Student: The target is dihydroneopterin aldolase from Deinococcus, and the binder is a 69-residue miniprotein.

Target sequence: MTSRVVLEGLEFHARHGVYDTEAVLGARFVVDAELHYDFAGLPDDLARAVNYAAVYDAIRDEVTGRRHNLIEVLTDRIARRLLCDQPTLERVVVRVHKPFAPLPGVFRDVYAELELRQDTARA

Starting design: GPLDNIPAPELKKDTPVLQRTIKQTAEAGLNPEEVQRQEELLKAGKYKEAFAAIKAHREEYERMILARQ

The predicted pose of the binder on its target:
């Protein structure tokens, strides 16, 4: 049996992308993070749970830190950071949304998604 | 190249970035008359003027958001 806590819809201003104008203007980015670990039957004790305040801080630092050309790279870095910081996690699913991606058409969203398991992150 | 002085041909190429930035600030509801002005500048091919206006409007939006935190 598996369980998860999800941080959904975390909004940030950042400058990721390949265009010089993106580096100047920035855009809204949205992050979702699924934190998969077994918490069924856990005692009511913060020391045994994944600390999602720390998870939020790590995500914010990655998104608002170094600029990346590709959201795929940002997604990978977030996923690896979360597994490194939180050894209790069995796996994560991270989505980085770029809803204002510089495409000419009409669309609702653009995002990258990565699932990464704790054992794979160590390889 | 310094990001302070992006030439007009590059700004023209980057029109999708400029258009999406306008959409984002419009979505936030900040100063709809300025949004309309920026859209008209782009349609007229006045890329340097459009970029300067978009950038200033974006910076004002960011200052307002930070002040609310």

How does it sit on the target?

Tutor: Every structure and binding outcome here is a computer model's prediction, not a measurement. The binder's first helix runs across two neighbouring patches. Its Asp14 and Val17 lie against the target's Tyr19 and Thr21, while its Arg20, Lys23, Gln24 and Glu27 gather around the target's Phe100, on a loop. From the third helix, Phe51, Ile54 and Lys55 cover the target's Val24 and Leu25 between them, and Arg58 and Glu62 hydrogen bond to its His13. Near the binder's N-terminus, Leu3, Ile6 and Glu10 touch the target's Asp20. This design is our first template, the one each trial must beat.

Student: The first trial is D14V+E27K. What happens?

Tutor: Predicted affinity is far lower. In the template, Asp14 hydrogen bonds to the target's Thr21 and Glu27 rests against its Phe100. Valine cannot make that side-chain bond, and lysine reverses the charge at 27. Either could matter, but the variant cannot be placed reliably on the target, so there are no new contacts to interpret.

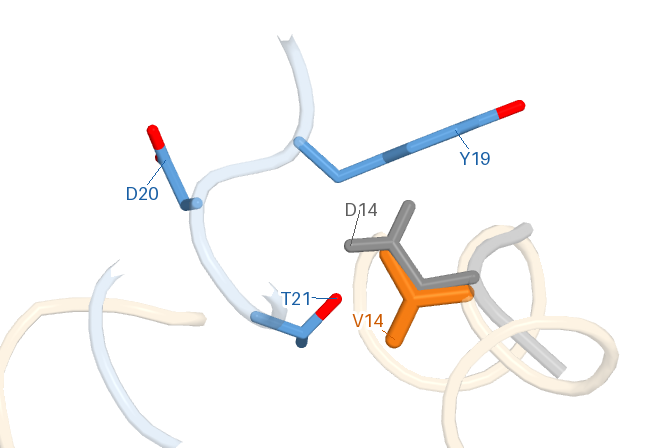
D14V, with the variant overlaid on the template's pose, shows the old side chain in gray, the new one in orange and the target's Tyr19, Asp20 and Thr21 in blue. Here and below, any dashes link polar atoms that lie close in one sampled model; the discussion ignores those that don't recur across predictions.

Student: What about V17M+R20V, both in the first helix?

Tutor: That pair is expected to hurt badly, and again the binding pose is uncertain. Val17 normally nestles among the target's Tyr19, Thr21, Glu22 and Pro102, while Arg20 hydrogen bonds to the backbone of its Ala101, Leu103 and Gly105. Methionine may crowd the first site, and valine has no polar group for the second.

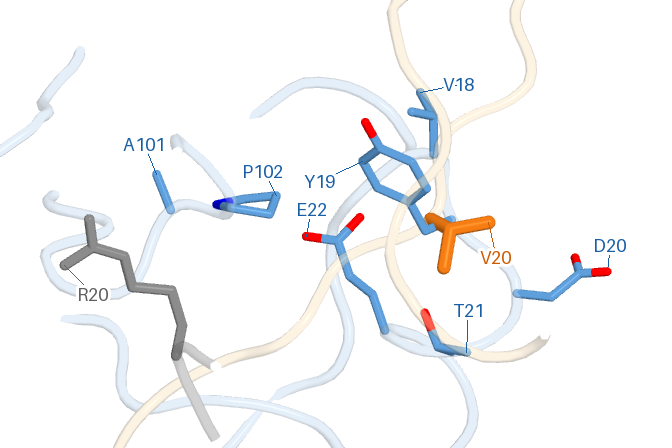
R20V is overlaid on the template's pose, near target residues including Tyr19, Thr21, Ala101 and Pro102.

Student: And R20W+E27I?

Tutor: It is expected to be a much weaker binder. Trp20 lies against the target's Phe100, Pro102 and Phe107, but of arginine's backbone bonds it keeps only the one to Leu103. Ile27 still touches Phe100. The binder's Gln24 also loses its hydrogen bond to the backbone of the target's Arg28, so perhaps the bulky ring shifts the helix, though the isoleucine could share the blame.

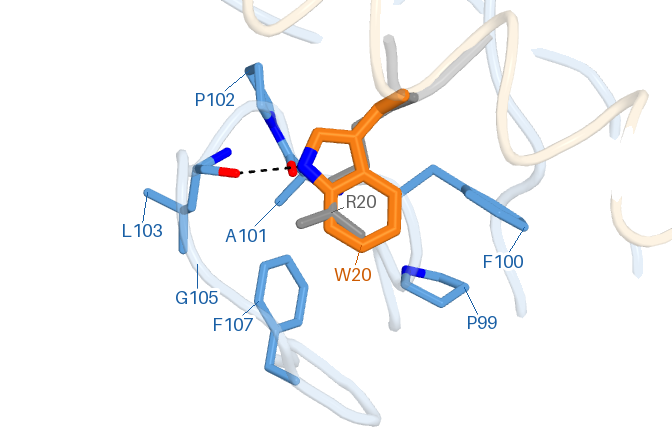
R20W is shown with the target's Phe100, Pro102, Leu103 and Phe107.

Student: How does D14E+R20Q fare?

Tutor: Predicted affinity is higher, and this becomes the template. Glu14 keeps aspartate's contacts and adds a hydrogen bond to the backbone of the target's Thr21, despite coming near the like-charged Asp20. Gln20 stays against the target's Phe100 and Phe107, bonding to the backbone only at Leu103, and the binder's Pro16 now touches Leu103 too. Arginine's wider network is evidently dispensable here. A smaller polar side chain may seat the helix better, but we cannot divide the credit between the mutations.

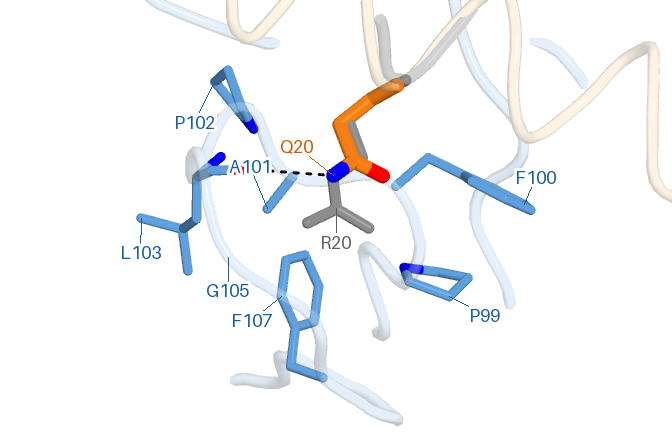
R20Q is shown with the target loop that includes Phe100, Ala101, Leu103, Gly105 and Phe107.

Student: On that template, what does I6A+E14Y do?

Tutor: It is expected to hurt a great deal. Tyr14 still lies against the target's Tyr19 and Thr21, but glutamate's hydrogen bonds to Thr21 are gone. Ala6 loses isoleucine's contact with the target's Asp20 and Thr21, and the binder's Glu10 and Leu18 lose contacts there as well. The missing bonds are a plausible cause, although both mutations disturb this patch.

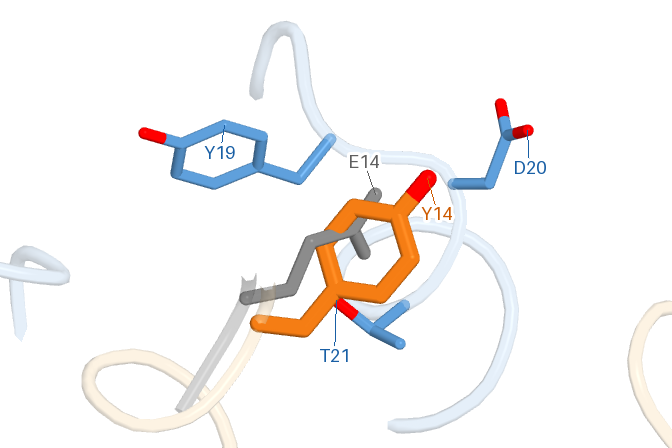
E14Y is shown beside the target's Tyr19, Asp20 and Thr21.

Student: What does P9A change?

Tutor: Predicted affinity is about the same, so the template stays. Position 9 is near the start of the first helix, and neither proline nor alanine makes lasting contact with the target.

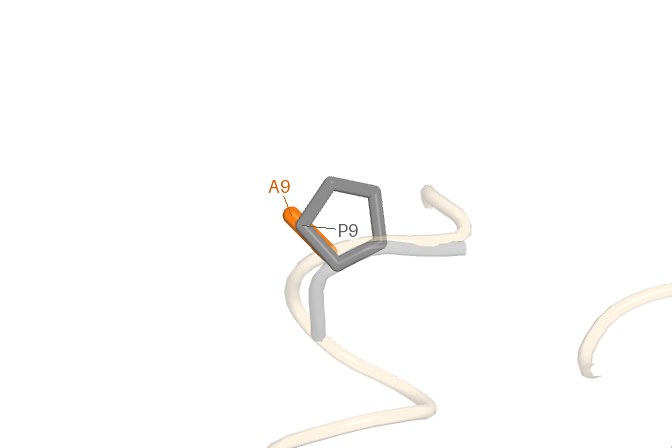
P9A is shown with no target residue close enough to draw.

Student: Next is Q19N+E27D, which shortens both side chains.

Tutor: This is expected to be a weaker binder. Gln19 only grazes the target's Pro104, Asn19 loses that touch, and Asp27 still meets Phe100. Farther away, the binder's Ile6 comes off the target's Asp20 and Thr21. These changes explain little, though asparagine and aspartate generally suit helices less well than the residues they replace.

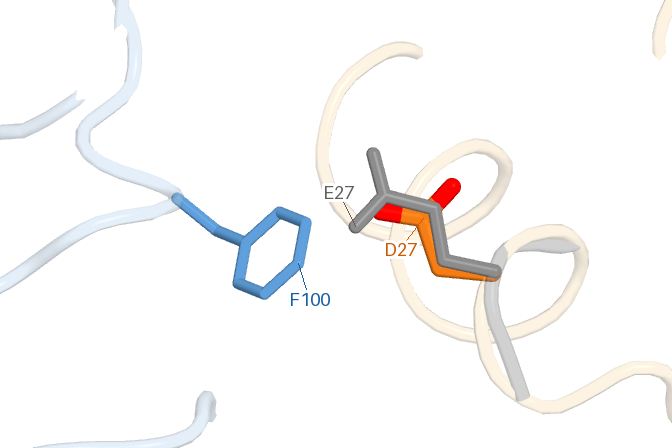
E27D is shown next to the target's Phe100.

Student: What is the prediction for I6V+Q24I?

Tutor: Much lower affinity. Gln24's amide hydrogen bonds to the backbone of the target's Arg28. Ile24 touches the target's Ala27 and Phe100 but cannot supply that bond. Val6 also drops isoleucine's contacts, and the binder's Pro16 and Leu18 lose theirs with the target's Leu103 and Thr21. Leaving a backbone group without its partner may be costly, though this pair doesn't isolate the effect.

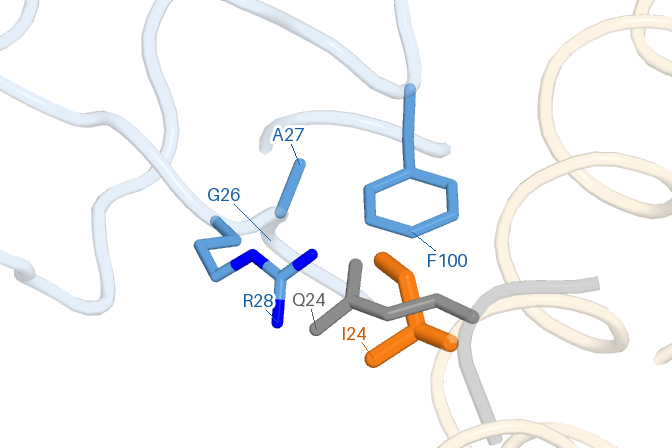
Q24I is shown with the target's Gly26, Ala27, Arg28 and Phe100.

Student: And E14D+K55L, which puts aspartate back at 14?

Tutor: The combination is expected to hurt. Asp14 keeps the hydrogen bonds to the target's Thr21, including the backbone one, so that bond is not unique to glutamate. However, the binder's Leu18 loses contact with Thr21, and Leu55 touches only the target's Leu25, whereas lysine's long chain covered Val24 too. Thinner packing may account for the drop.

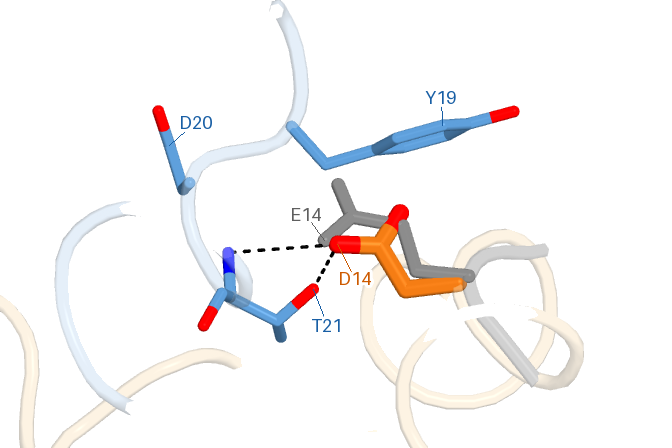
E14D is shown beside the target's Tyr19, Asp20 and Thr21.

Student: How about L3R+F51L?

Tutor: Predicted affinity falls sharply. Both original residues lie against the target's Val24, and both replacements leave it. Leu51 retains the target's Thr21 and Leu25, while Arg3 moves to its Ala23 and sits near its positively charged Arg67. Uncovering a hydrophobic side chain and bringing like charges together could each contribute.

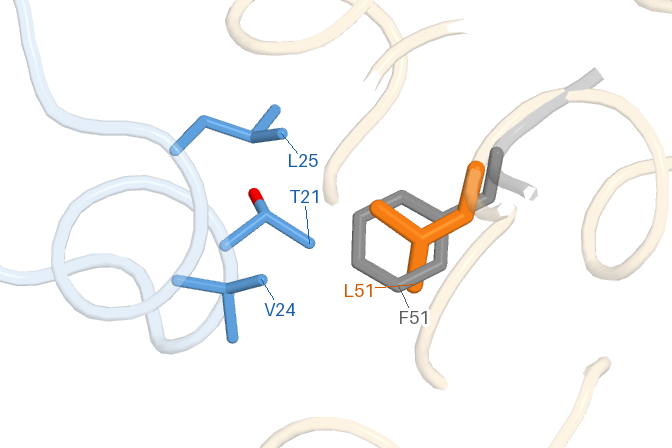
F51L is shown with the target's Thr21, Val24 and Leu25.

Student: What does the charge reversal E10K do?

Tutor: It leaves predicted affinity essentially unchanged, and it isn't kept. Glu10 sits near the target's Asp20, and Lys10 turns that like-charge pairing into a salt bridge. That looks attractive, but a salt bridge at the edge of an interface often gains little because water already satisfies both charges.

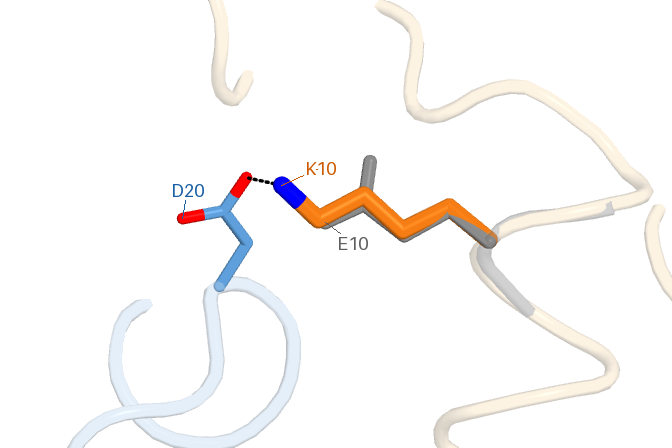
E10K is shown next to the target's Asp20.

Student: And H57M, in the third helix?

Tutor: It is expected neither to help nor to hurt appreciably. Although its neighbour Arg58 reaches the target, position 57 has no persistent contact as histidine or methionine.

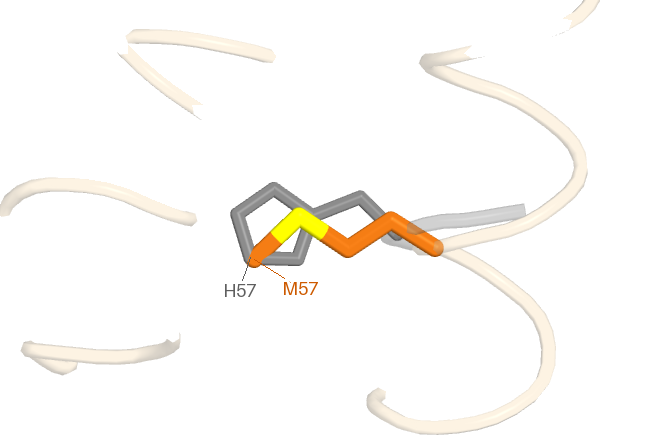
H57M is shown with no target residue near enough to appear.

Student: What about Q69A, at the binder's C-terminus?

Tutor: Predicted affinity again hardly moves. Neither side chain engages the target consistently in this template, which keeps its glutamine.

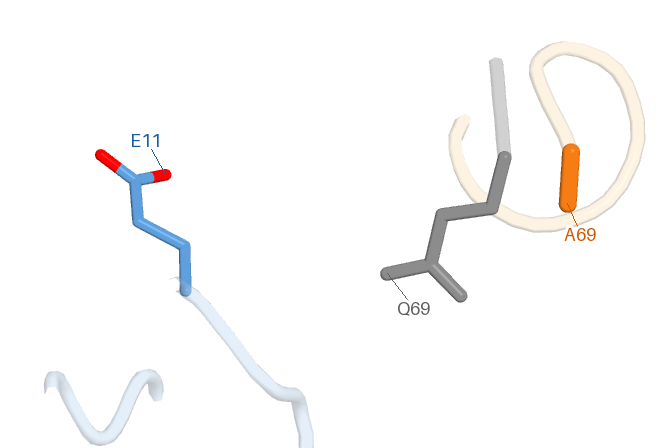
Q69A is shown with the target's Glu11.

Student: What happens with E14L alone?

Tutor: It is expected to be a far weaker binder, and here a single mutation is responsible. Leu14 still touches the target's Tyr19 and Thr21 and removes the like-charge pairing with Asp20, but it cannot hydrogen bond to Thr21. The binder's Ile6 and Glu10 also lose their contacts. Together with the valine and tyrosine variants, this suggests that a carboxylate bonding to Thr21 anchors this end of the helix.

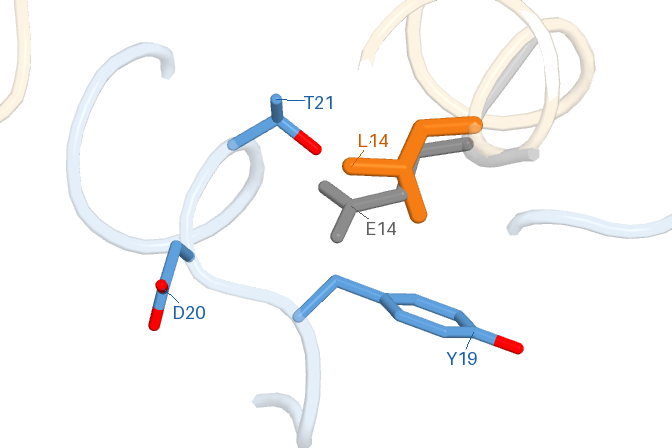
E14L is shown beside the target's Tyr19, Asp20 and Thr21.

Student: How does Q20L+I54V compare with the template?

Tutor: Its predicted affinity is much lower. Leu20 touches the target's Phe100 and Pro102 but loses Phe107 and the backbone bond to Leu103. Val54 still meets the target's Leu25. Position 20 may need a compact or flexible polar side chain, since tryptophan kept that bond and its variant also did poorly. Still, every change at 20 comes with a second mutation.

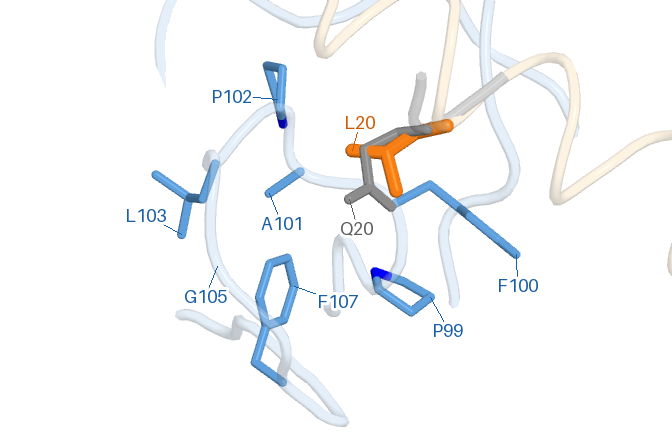
Q20L is shown with the target's Phe100, Pro102, Leu103 and Phe107.

Student: What about R58S?

Tutor: It is expected to help, and it becomes the template. Arg58 hydrogen bonds to the target's His13 and the backbone of Leu25, whereas Ser58 only brushes Leu25. But farther along the third helix, Tyr61 now lies against the target's His13 and Arg28, and Arg68 forms a salt bridge with its Glu11. Removing the long arginine seems to let that helix settle against the target's strands. The gain comes even though the binder's Ile6 and Glu10 lose their contacts.

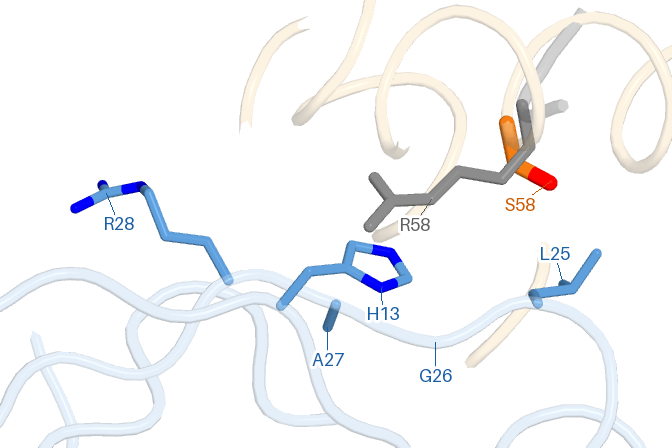
R58S is shown with target residues including His13, Leu25 and Arg28.

Student: And Q24R+Y61F on this template?

Tutor: Those mutations are expected to hurt severely. Arg24 gains a hydrogen bond to the target's His13 but gives up glutamine's bond to the Arg28 backbone, and it puts a positive charge beside that arginine. Phe61 loses tyrosine's contact with His13 and Arg28, while the binder's Arg68 and Gln69 both release the target's Glu11. The end of the third helix appears to lift away, and either mutation could be the cause.

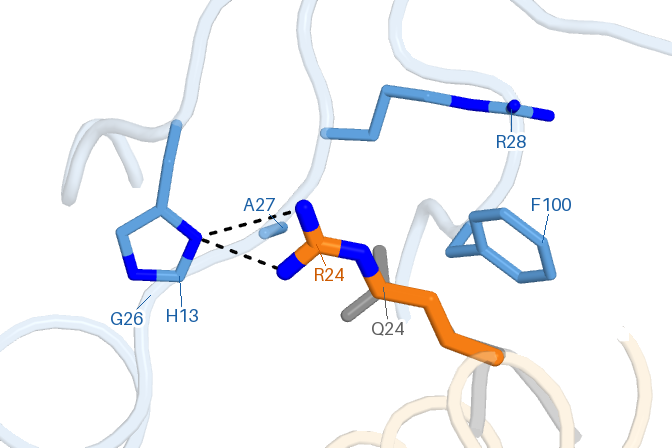
Q24R is shown with the target's His13, Ala27, Arg28 and Phe100.

Student: Which design comes out best overall?

Tutor: The one carrying D14E+R20Q+R58S. It is expected to be a much stronger binder than the starting design, and its interface is modelled with confidence.

Final design: GPLDNIPAPELKKETPVLQQTIKQTAEAGLNPEEVQRQEELLKAGKYKEAFAAIKAHSEEYERMILARQ

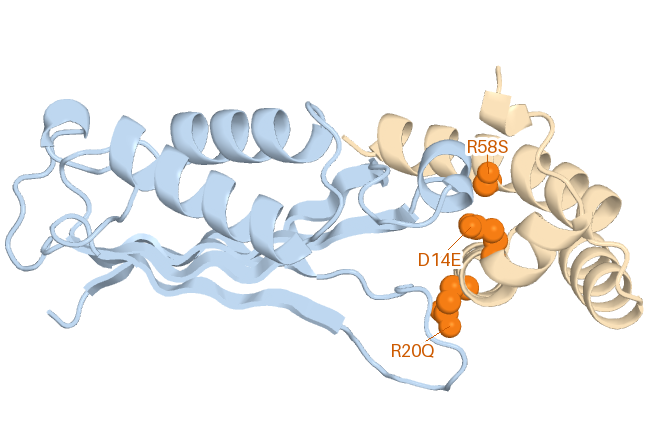
The final complex is shown with the target in pale blue, the binder in pale orange and the side chains that differ from the start as orange spheres.

Student: So what does this target want from a binder?

Tutor: The predictions favor well-placed polar groups surrounded by close packing. The clearest case is an acidic residue at binder position 14, bonding to the target's Thr21. They also favor glutamine at 20 and 24, bonding to the backbone of the target's Leu103 and Arg28 on either side of Phe100, though that evidence comes from paired mutations. The best design keeps Val17 against the target's Tyr19 and Pro102, with Leu3, Phe51, Ile54 and Lys55 covering its Val24 and Leu25. A small serine at 58 appears to let Tyr61, Glu62, Ile65 and Arg68 engage the target from Glu11 to Arg15 and at Arg28.

The substitutions tried at binder positions 9, 10, 57 and 69 make little difference. What the predictions disfavor is replacing the polar residues at 14, 20 and 24 with hydrophobic ones, uncovering the target's Val24, or keeping a long arginine at 58, whose own hydrogen bonds seem to come at the expense of a broader fit.